# Side-chain swaps in a minibinder against a carboxypeptidase regulatory-like domain protein

The target was a carboxypeptidase regulatory-like domain-containing protein from Planctomycetaceae, possibly represented by a single domain. Its site combined strands bearing two methionines and an arginine with loops rich in acidic residues.

Target sequence: MFTQTRFKRSFPFLLLCCGSLFLAGCGGGSEEQKQRADITVTVTHAGAPVTEAELRFMMDGKGEGAMGMLNEAGQTELSDVVLGSYIVTVTPPEGTPDNPIPKKDYPNIPQKYRSLKDTPLKADVKAGSNELTFDLKD

Starting binder, 72 residues: PSVEEMAKEFRELMREFRKRPSRFSPEEREKLRRFRRYFEAAAREGNPEAKKMLEIYRHFIRQNKEFLPDLA

Here is the predicted structure of the unmutated complex.
């Protein structure tokens, strides 16, 4: 009467739970279906476009983000950006070893906007059209 | 392949990164490691283009460390 009946029933339940965890692990493909959107960004300072800078969107601690150089209208387009909340920086150009640029000041880009730690700029990327404007303040 | 050909392929890979920095695959990250090792070896042999490409590589990694922490 007290033999193995309850024991056997408990074992199948534990195996089913393991199977459920196994299936959940196999279903990790949900990350492949993250929604993404395109963004048009305009950056200004004191009524003028900021044209000599790189714009970056960074999701805190995740490695998600995008980057683009601002054009002569102070604009850039960022493609296939994962939806969510981002910290935004605006950084003067640095040049590369094979394409150096002259050193100069960039007073139109206050120092606070140039680092992830200090920047007050944030963006929410949503499904559909994202047209964002950042006006840099002294 | 020549240093010049490797430099061209490396520049193409950097352009692909800038289009989609968050979707840079493990295979593409390994390609970056191979380019670094190749240019390091050629630079040790005195190749001036390889020394230049290492400077470009170090600048690129520094510029993009938030996306490429495993290469920093």
């Amino acid at each position: 009467m007290f033999t193995q009946t309850r024991f056997k029933r408990s074992f199948p339940f534990l195996l089913l739970c393991c199977g459920s965890l196994f299936l959940a692990g196999c279903g990790g493909g949900s990350e492949e279906q993250k929604q993404r959107a395109d963004i048009t960004v305009t950056v200004t300072h004191a009524g003028a476009p900021v044209t000599e800078a790189e714009l970056r969107f960074m999701m805190d601690g995740k490695g998600e983000g995008a980057m683009g150089m601002l054009n002569e209208a102070g604009q850039t387009e960022l493609s296939d950006v994962v939806l969510g909340s981002y910290i935004v920086t605006v950084t003067p150009p640095e040049g590369t070893p094979d394409n150096p640029i002259p050193k100069k000041d960039y007073p139109n880009i206050p120092q606070k906007y140039r680092s992830l730690k200090d920047t007050p700029l944030k963006a929410d990327v949503k499904a559909g059209s994202n047209e964002l404007t950042f006006d840099l303040k002294d | 392949p020549s240093v010049e050909e490797m430099a061209k392929e490396f520049r193409e890979l950097m352009r692909e990164f800038r289009k989609r920095p968050s979707r840079f695959s493990p295979e593409e990250r390994e390609k970056l490691r191979r380019f670094r090792r190749y240019f390091e070896a050629a630079a040790r042999e005195g190749n001036p283009e390889a020394k230049k490409m290492l400077e470009i590589y170090r600048h690129f990694i520094r510029q993009n460390k938030e996306f490429l922490p495993d290469l920093a």

All structures and binding effects described here were predicted by computation, and none was measured experimentally.

In the starting model, the binder's first helix reached target Glu54, Met67 and Asp98, and the following loop met target Arg36, Asp80 and Gly63 through Gly65. Its third helix ran from the target loop around Pro97 to target Arg56 and Met58. Each variant was built on, and compared with, the best design so far, called the current lead.

## Aspartate in place of Asn64

With aspartate in place of binder Asn64, computed binding went down sharply. The asparagine had hydrogen-bonded to target Arg56, so a negative charge might have seemed a natural fit. The variant could not be placed reliably on the target, however, leaving no contacts to explain the loss.

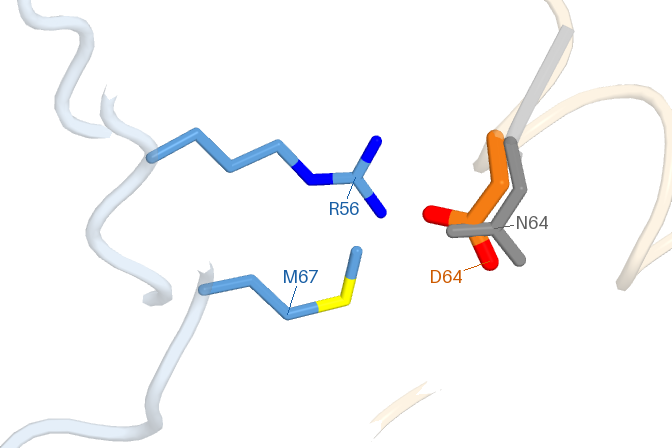
Aspartate (orange) in place of binder Asn64 (gray), overlaid on the earlier pose, with target Arg56 and Met67 (blue). These views use one predicted model apiece and draw its polar contacts as dashes; some don't hold up in repeat predictions, and the text doesn't count them.

## Aspartate, valine, phenylalanine and aspartate in place of Phe17, Arg18, His59 and Asn64

A binder with aspartate in place of both Phe17 and Asn64, valine in place of Arg18 and phenylalanine in place of His59 was predicted to destabilize the complex greatly. Binder Phe17 and Arg18 had rested on target Met67, with the arginine also pairing with target Glu54, while binder His59 had hydrogen-bonded to the target Gly95 backbone. No dependable pose emerged. Since the swap at position 64 was damaging alone, the other three could not be judged.

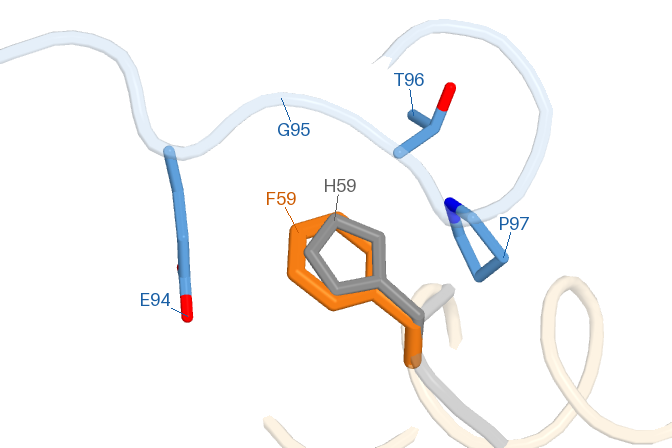
Phenylalanine in place of binder His59, overlaid on the earlier pose beside target Glu94 through Pro97.

## Glycine, lysine, lysine and tyrosine in place of Ser22, His59, Arg62 and Asn64

Predicted affinity decreased with glycine in place of binder Ser22, lysine in place of both His59 and Arg62, and tyrosine in place of Asn64. The glycine lacked serine's hydrogen bonds to the target backbone at Gly63 and Gly65. The lysines gave up the bond to target Gly95 and the salt bridge to target Glu94, and the tyrosine lay against target Arg56 and Met67 without hydrogen bonding. These polar losses probably added up, though no single swap could be blamed.

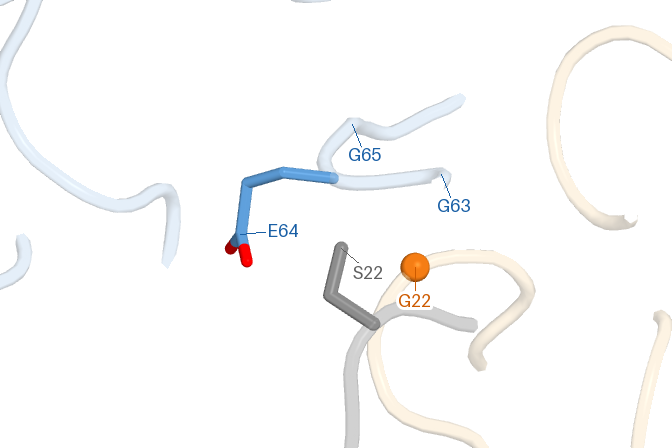
Glycine in place of binder Ser22, with target Gly63, Glu64 and Gly65.

## Glutamate in place of Gln63

Glutamate in place of binder Gln63 left computed binding about the same and was not kept. This position bonded to target Arg56 through its backbone, so that link survived. The new charge sat near target Glu54, and any repulsion may have been offset by a new salt bridge from binder Lys52 to target Asp98.

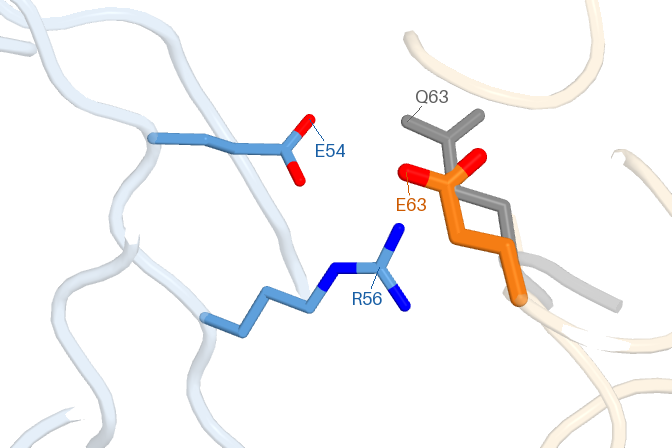
Glutamate in place of binder Gln63, with target Glu54 and Arg56.

## Leucine in place of Pro21

Leucine in place of binder Pro21 was predicted to diminish binding. Both side chains touched target Met67, but binder Ser22 lost its contacts with target Gly63 and Glu64, and binder Arg23 stopped leaning on target Arg36. Proline restricts the backbone and may have held these loop neighbors in position.

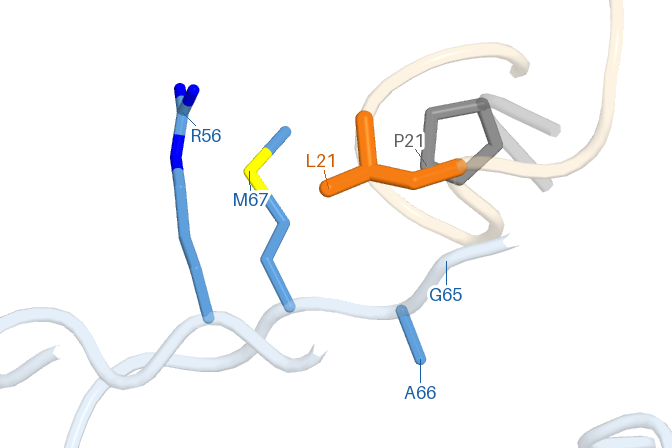
Leucine in place of binder Pro21, with the old binder overlaid on the new pose near target Arg56 and Gly65 through Met67.

## Leucine in place of Asn64

Computed binding went down with leucine in place of binder Asn64. A hydrogen bond to target Arg56 gave way to nonpolar contact with target Met67. Taken with the aspartate result, this suggested that the position suited a side chain that was polar yet uncharged.

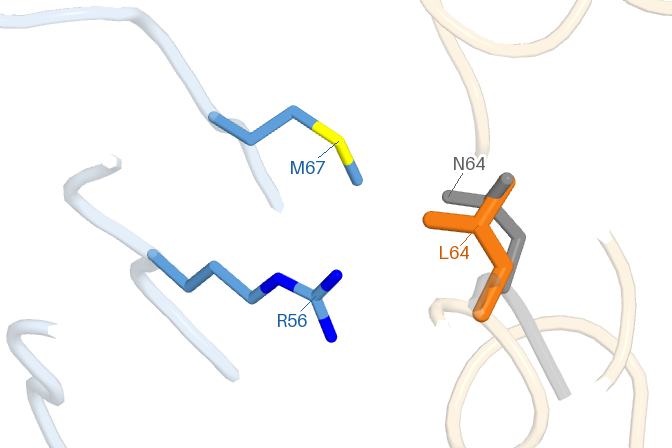
Leucine in place of binder Asn64, with target Arg56 and Met67.

## Valine in place of Glu66

Valine in place of binder Glu66 was predicted to destabilize the complex. Glutamate had reached target Met58 and Leu116, whereas valine reached only the methionine. Charged side chains also pack through their carbon atoms, and length may have mattered more here than hydrophobicity.

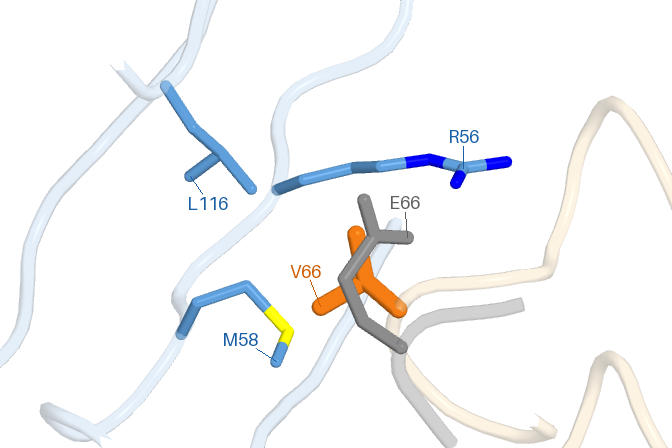
Valine in place of binder Glu66, with target Arg56, Met58 and Leu116.

## Histidine in place of Phe67

Predicted affinity decreased steeply with histidine in place of binder Phe67. The phenyl ring had covered target Met58, Gly65 and Met67, and the variant had no trustworthy bound arrangement. A smaller, more polar ring was probably a poor match for this greasy patch.

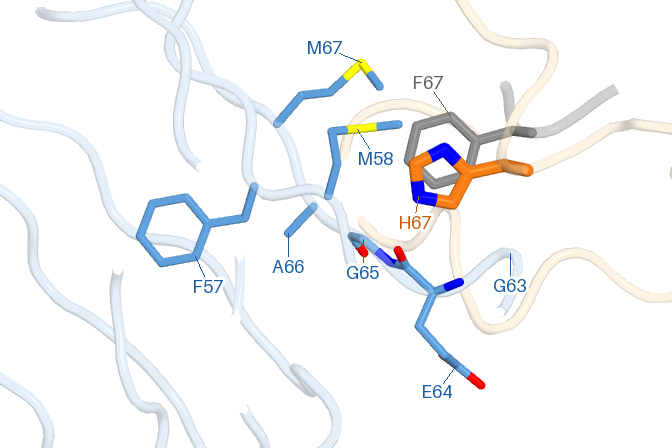
Histidine in place of binder Phe67, with target residues including Met58, Gly65 and Met67.

## Isoleucine in place of Phe17

Isoleucine in place of binder Phe17 was predicted to diminish binding. Phenylalanine had rested against target Met67, but isoleucine made no lasting contact, presumably because its branched side chain was too short. Binder Ser22 also lost its hydrogen bond to target Gly63.

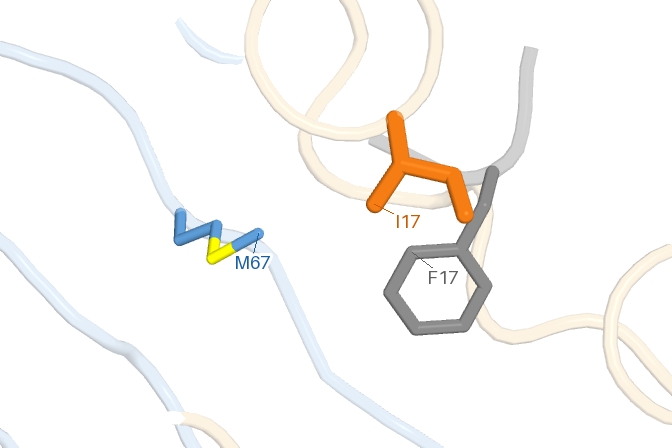
Isoleucine in place of binder Phe17, with target Met67.

## Valine in place of Ile56

With valine in place of binder Ile56, computed binding went up, and this variant replaced the starting design as the current lead. Both residues sat against target Pro97 and Asp98, so the contacts did not explain the gain. One carbon fewer may have allowed an easier fit.

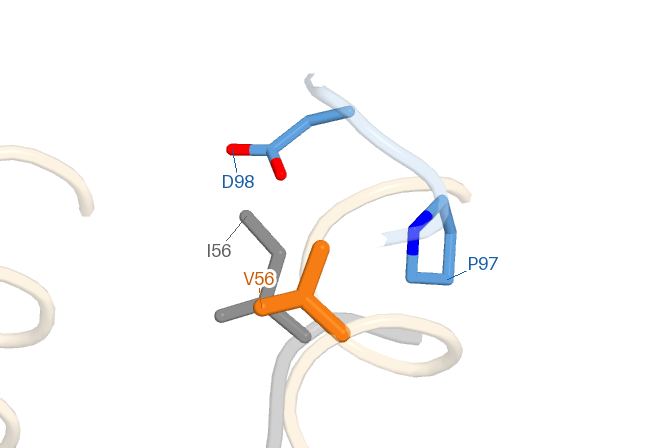
Valine in place of binder Ile56, with target Pro97 and Asp98.

## Aspartate, leucine, lysine and tryptophan in place of Glu28, Lys52, Glu55 and His59

A binder with aspartate in place of Glu28, leucine in place of Lys52, lysine in place of Glu55 and tryptophan in place of His59 was predicted to stabilize the complex. All four swaps were carried forward.

The leucine touched target Pro97 as well as Asp98, and the new lysine kept glutamate's contact with that proline. Tryptophan lost the hydrogen bond to target Gly95 but covered target Thr96 and Pro97. Binder position 28 made no stable contact in either form. In the binder loop, Arg20 gained a salt bridge to target Asp80, and Ser22 traded a bond to the target backbone at Gly65 for one at Asp80. Fuller nonpolar cover of the proline plausibly helped, but the credit could not be divided.

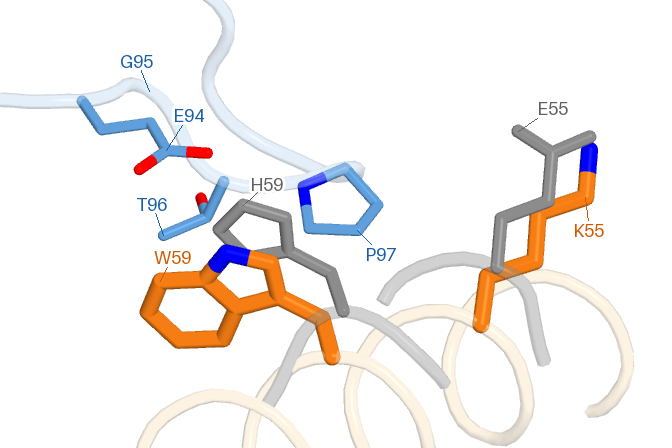
Tryptophan in place of binder His59 and lysine in place of binder Glu55, with target Glu94 through Pro97.

## Leucine in place of Arg20

Leucine in place of binder Arg20 brought a large decrease in predicted affinity. Leucine touched target Ser79 but could not replace the salt bridge to target Asp80. That recently formed charge pair appeared to have become an important anchor.

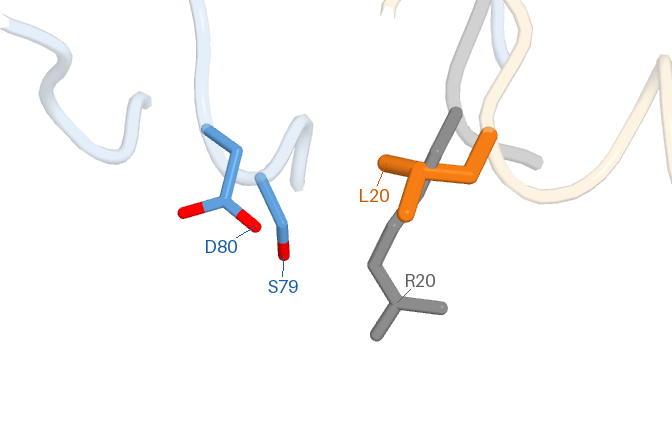
Leucine in place of binder Arg20, with target Ser79 and Asp80.

## Phenylalanine in place of Leu68

Phenylalanine in place of binder Leu68 was predicted to boost binding and joined the current lead. Neither residue consistently touched the target, so the effect was probably indirect. Binder Gln63 gained a hydrogen bond to target Glu94, and binder Phe67 and Ser22 settled against target Gly63 and Arg36, respectively, while binder Pro21 left target Met67.

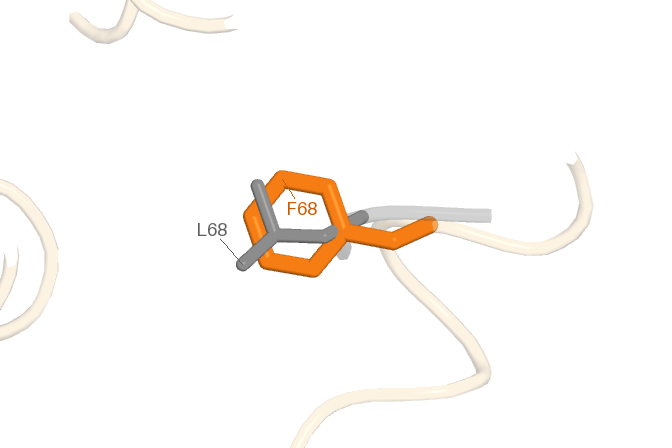
Phenylalanine in place of binder Leu68, with no target residue near enough to show.

## Valine in place of Lys55

Computed binding went down with valine in place of binder Lys55. Valine still touched target Pro97, but binder Leu52 no longer did, and binder Ser22 lost its packing against target Arg36. Valine branches close to the backbone, which may have unsettled the helix at this position.

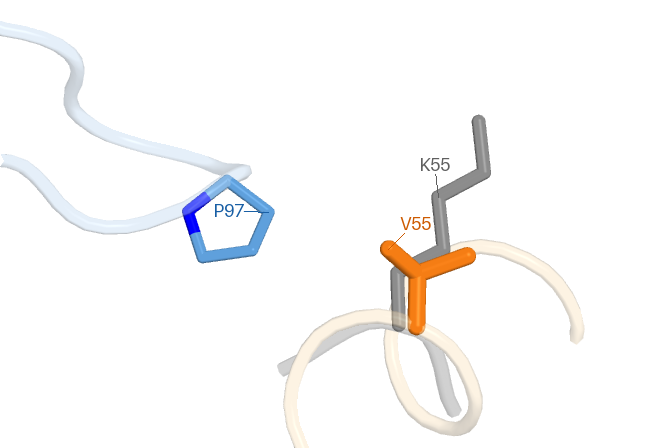
Valine in place of binder Lys55, with target Pro97.

## Isoleucine in place of Phe17, revisited

Tried on the updated lead, isoleucine in place of binder Phe17 was predicted to destabilize the complex severely. It only grazed target Met67, the binder shifted, and binder Arg20 lost its salt bridge to target Asp80. The penalty may have been larger this time because the ring now also supported that pairing.

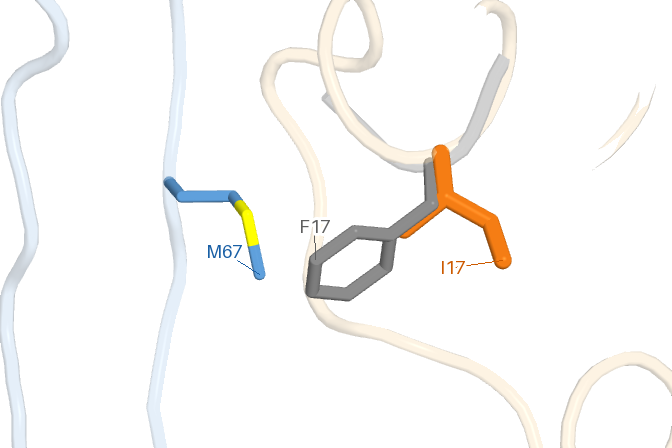
Isoleucine in place of binder Phe17 near target Met67, with the old binder overlaid on the new pose.

## Leucine in place of Lys55

With leucine in place of binder Lys55, predicted affinity was essentially unchanged, and lysine stayed. Leucine preserved the contact with target Pro97. The positive charge thus seemed dispensable, and valine's penalty more likely reflected its shape or weaker preference for helices.

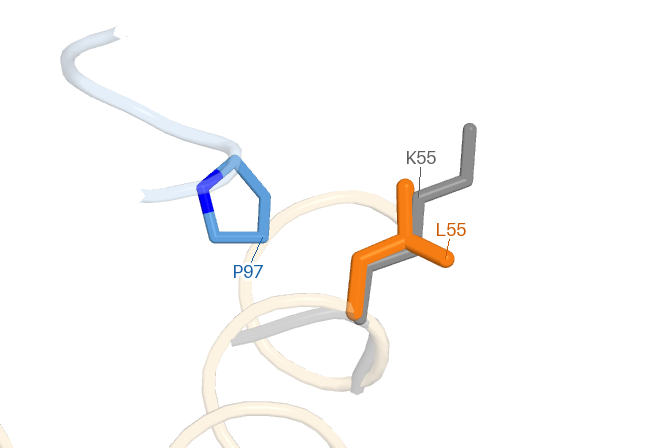
Leucine in place of binder Lys55, with target Pro97.

## Leucine in place of Arg23

Leucine in place of binder Arg23 was predicted to diminish binding greatly. It kept contact with target Arg36 and removed a pairing of like charges there, but forfeited a salt bridge to target Asp80. That attraction apparently outweighed the repulsion.

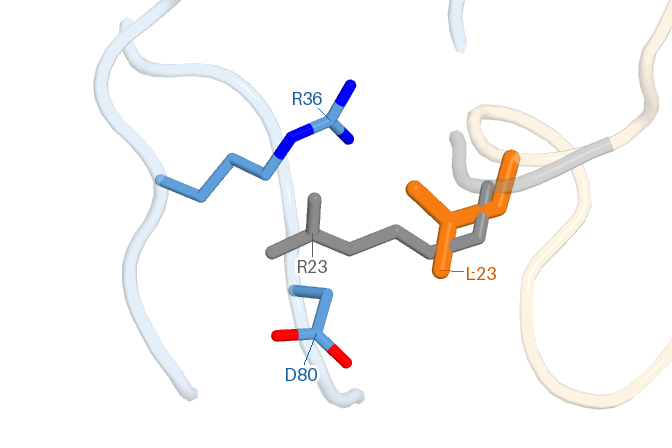
Leucine in place of binder Arg23, with target Arg36 and Asp80.

## The final design

The best binder carried six swaps, giving Asp28, Leu52, Lys55, Val56, Trp59 and Phe68. Its computed binding was far above that of the starting design.

Final sequence: PSVEEMAKEFRELMREFRKRPSRFSPEDREKLRRFRRYFEAAAREGNPEAKLMLKVYRWFIRQNKEFFPDLA

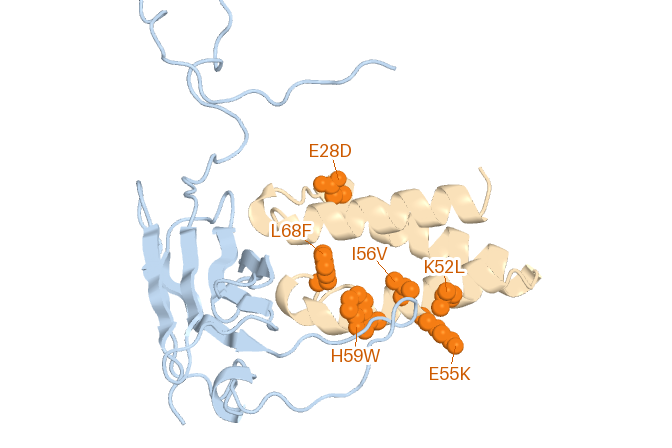
The final complex, with the target in pale blue, the binder in pale orange and the changed side chains as orange spheres.

## What the target wanted from a binder

The predictions favored three areas of contact. On the strands, target Met58 and Met67 suited nonpolar rings at binder positions 17 and 67, flanked by a long side chain at 66, while target Arg56 suited a neutral amide at binder position 64. Target Asp80 called for arginines at binder positions 20 and 23, with proline at 21 probably shaping their loop. Around target Pro97, the favored binder surface had a compact valine at 56, lysine or leucine at 55, and leucine at 52 with tryptophan at 59, the last two tested only within a group. Away from direct contact, phenylalanine was preferred to leucine at binder position 68.

The predictions argued against removing either arginine from the binder loop, shrinking the side chains at 17 and 66, making the ring at 67 polar, or placing aspartate or leucine at 64 or valine at 55. Added hydrophobicity generally fared poorly where it cost a salt bridge or the reach needed to meet the target.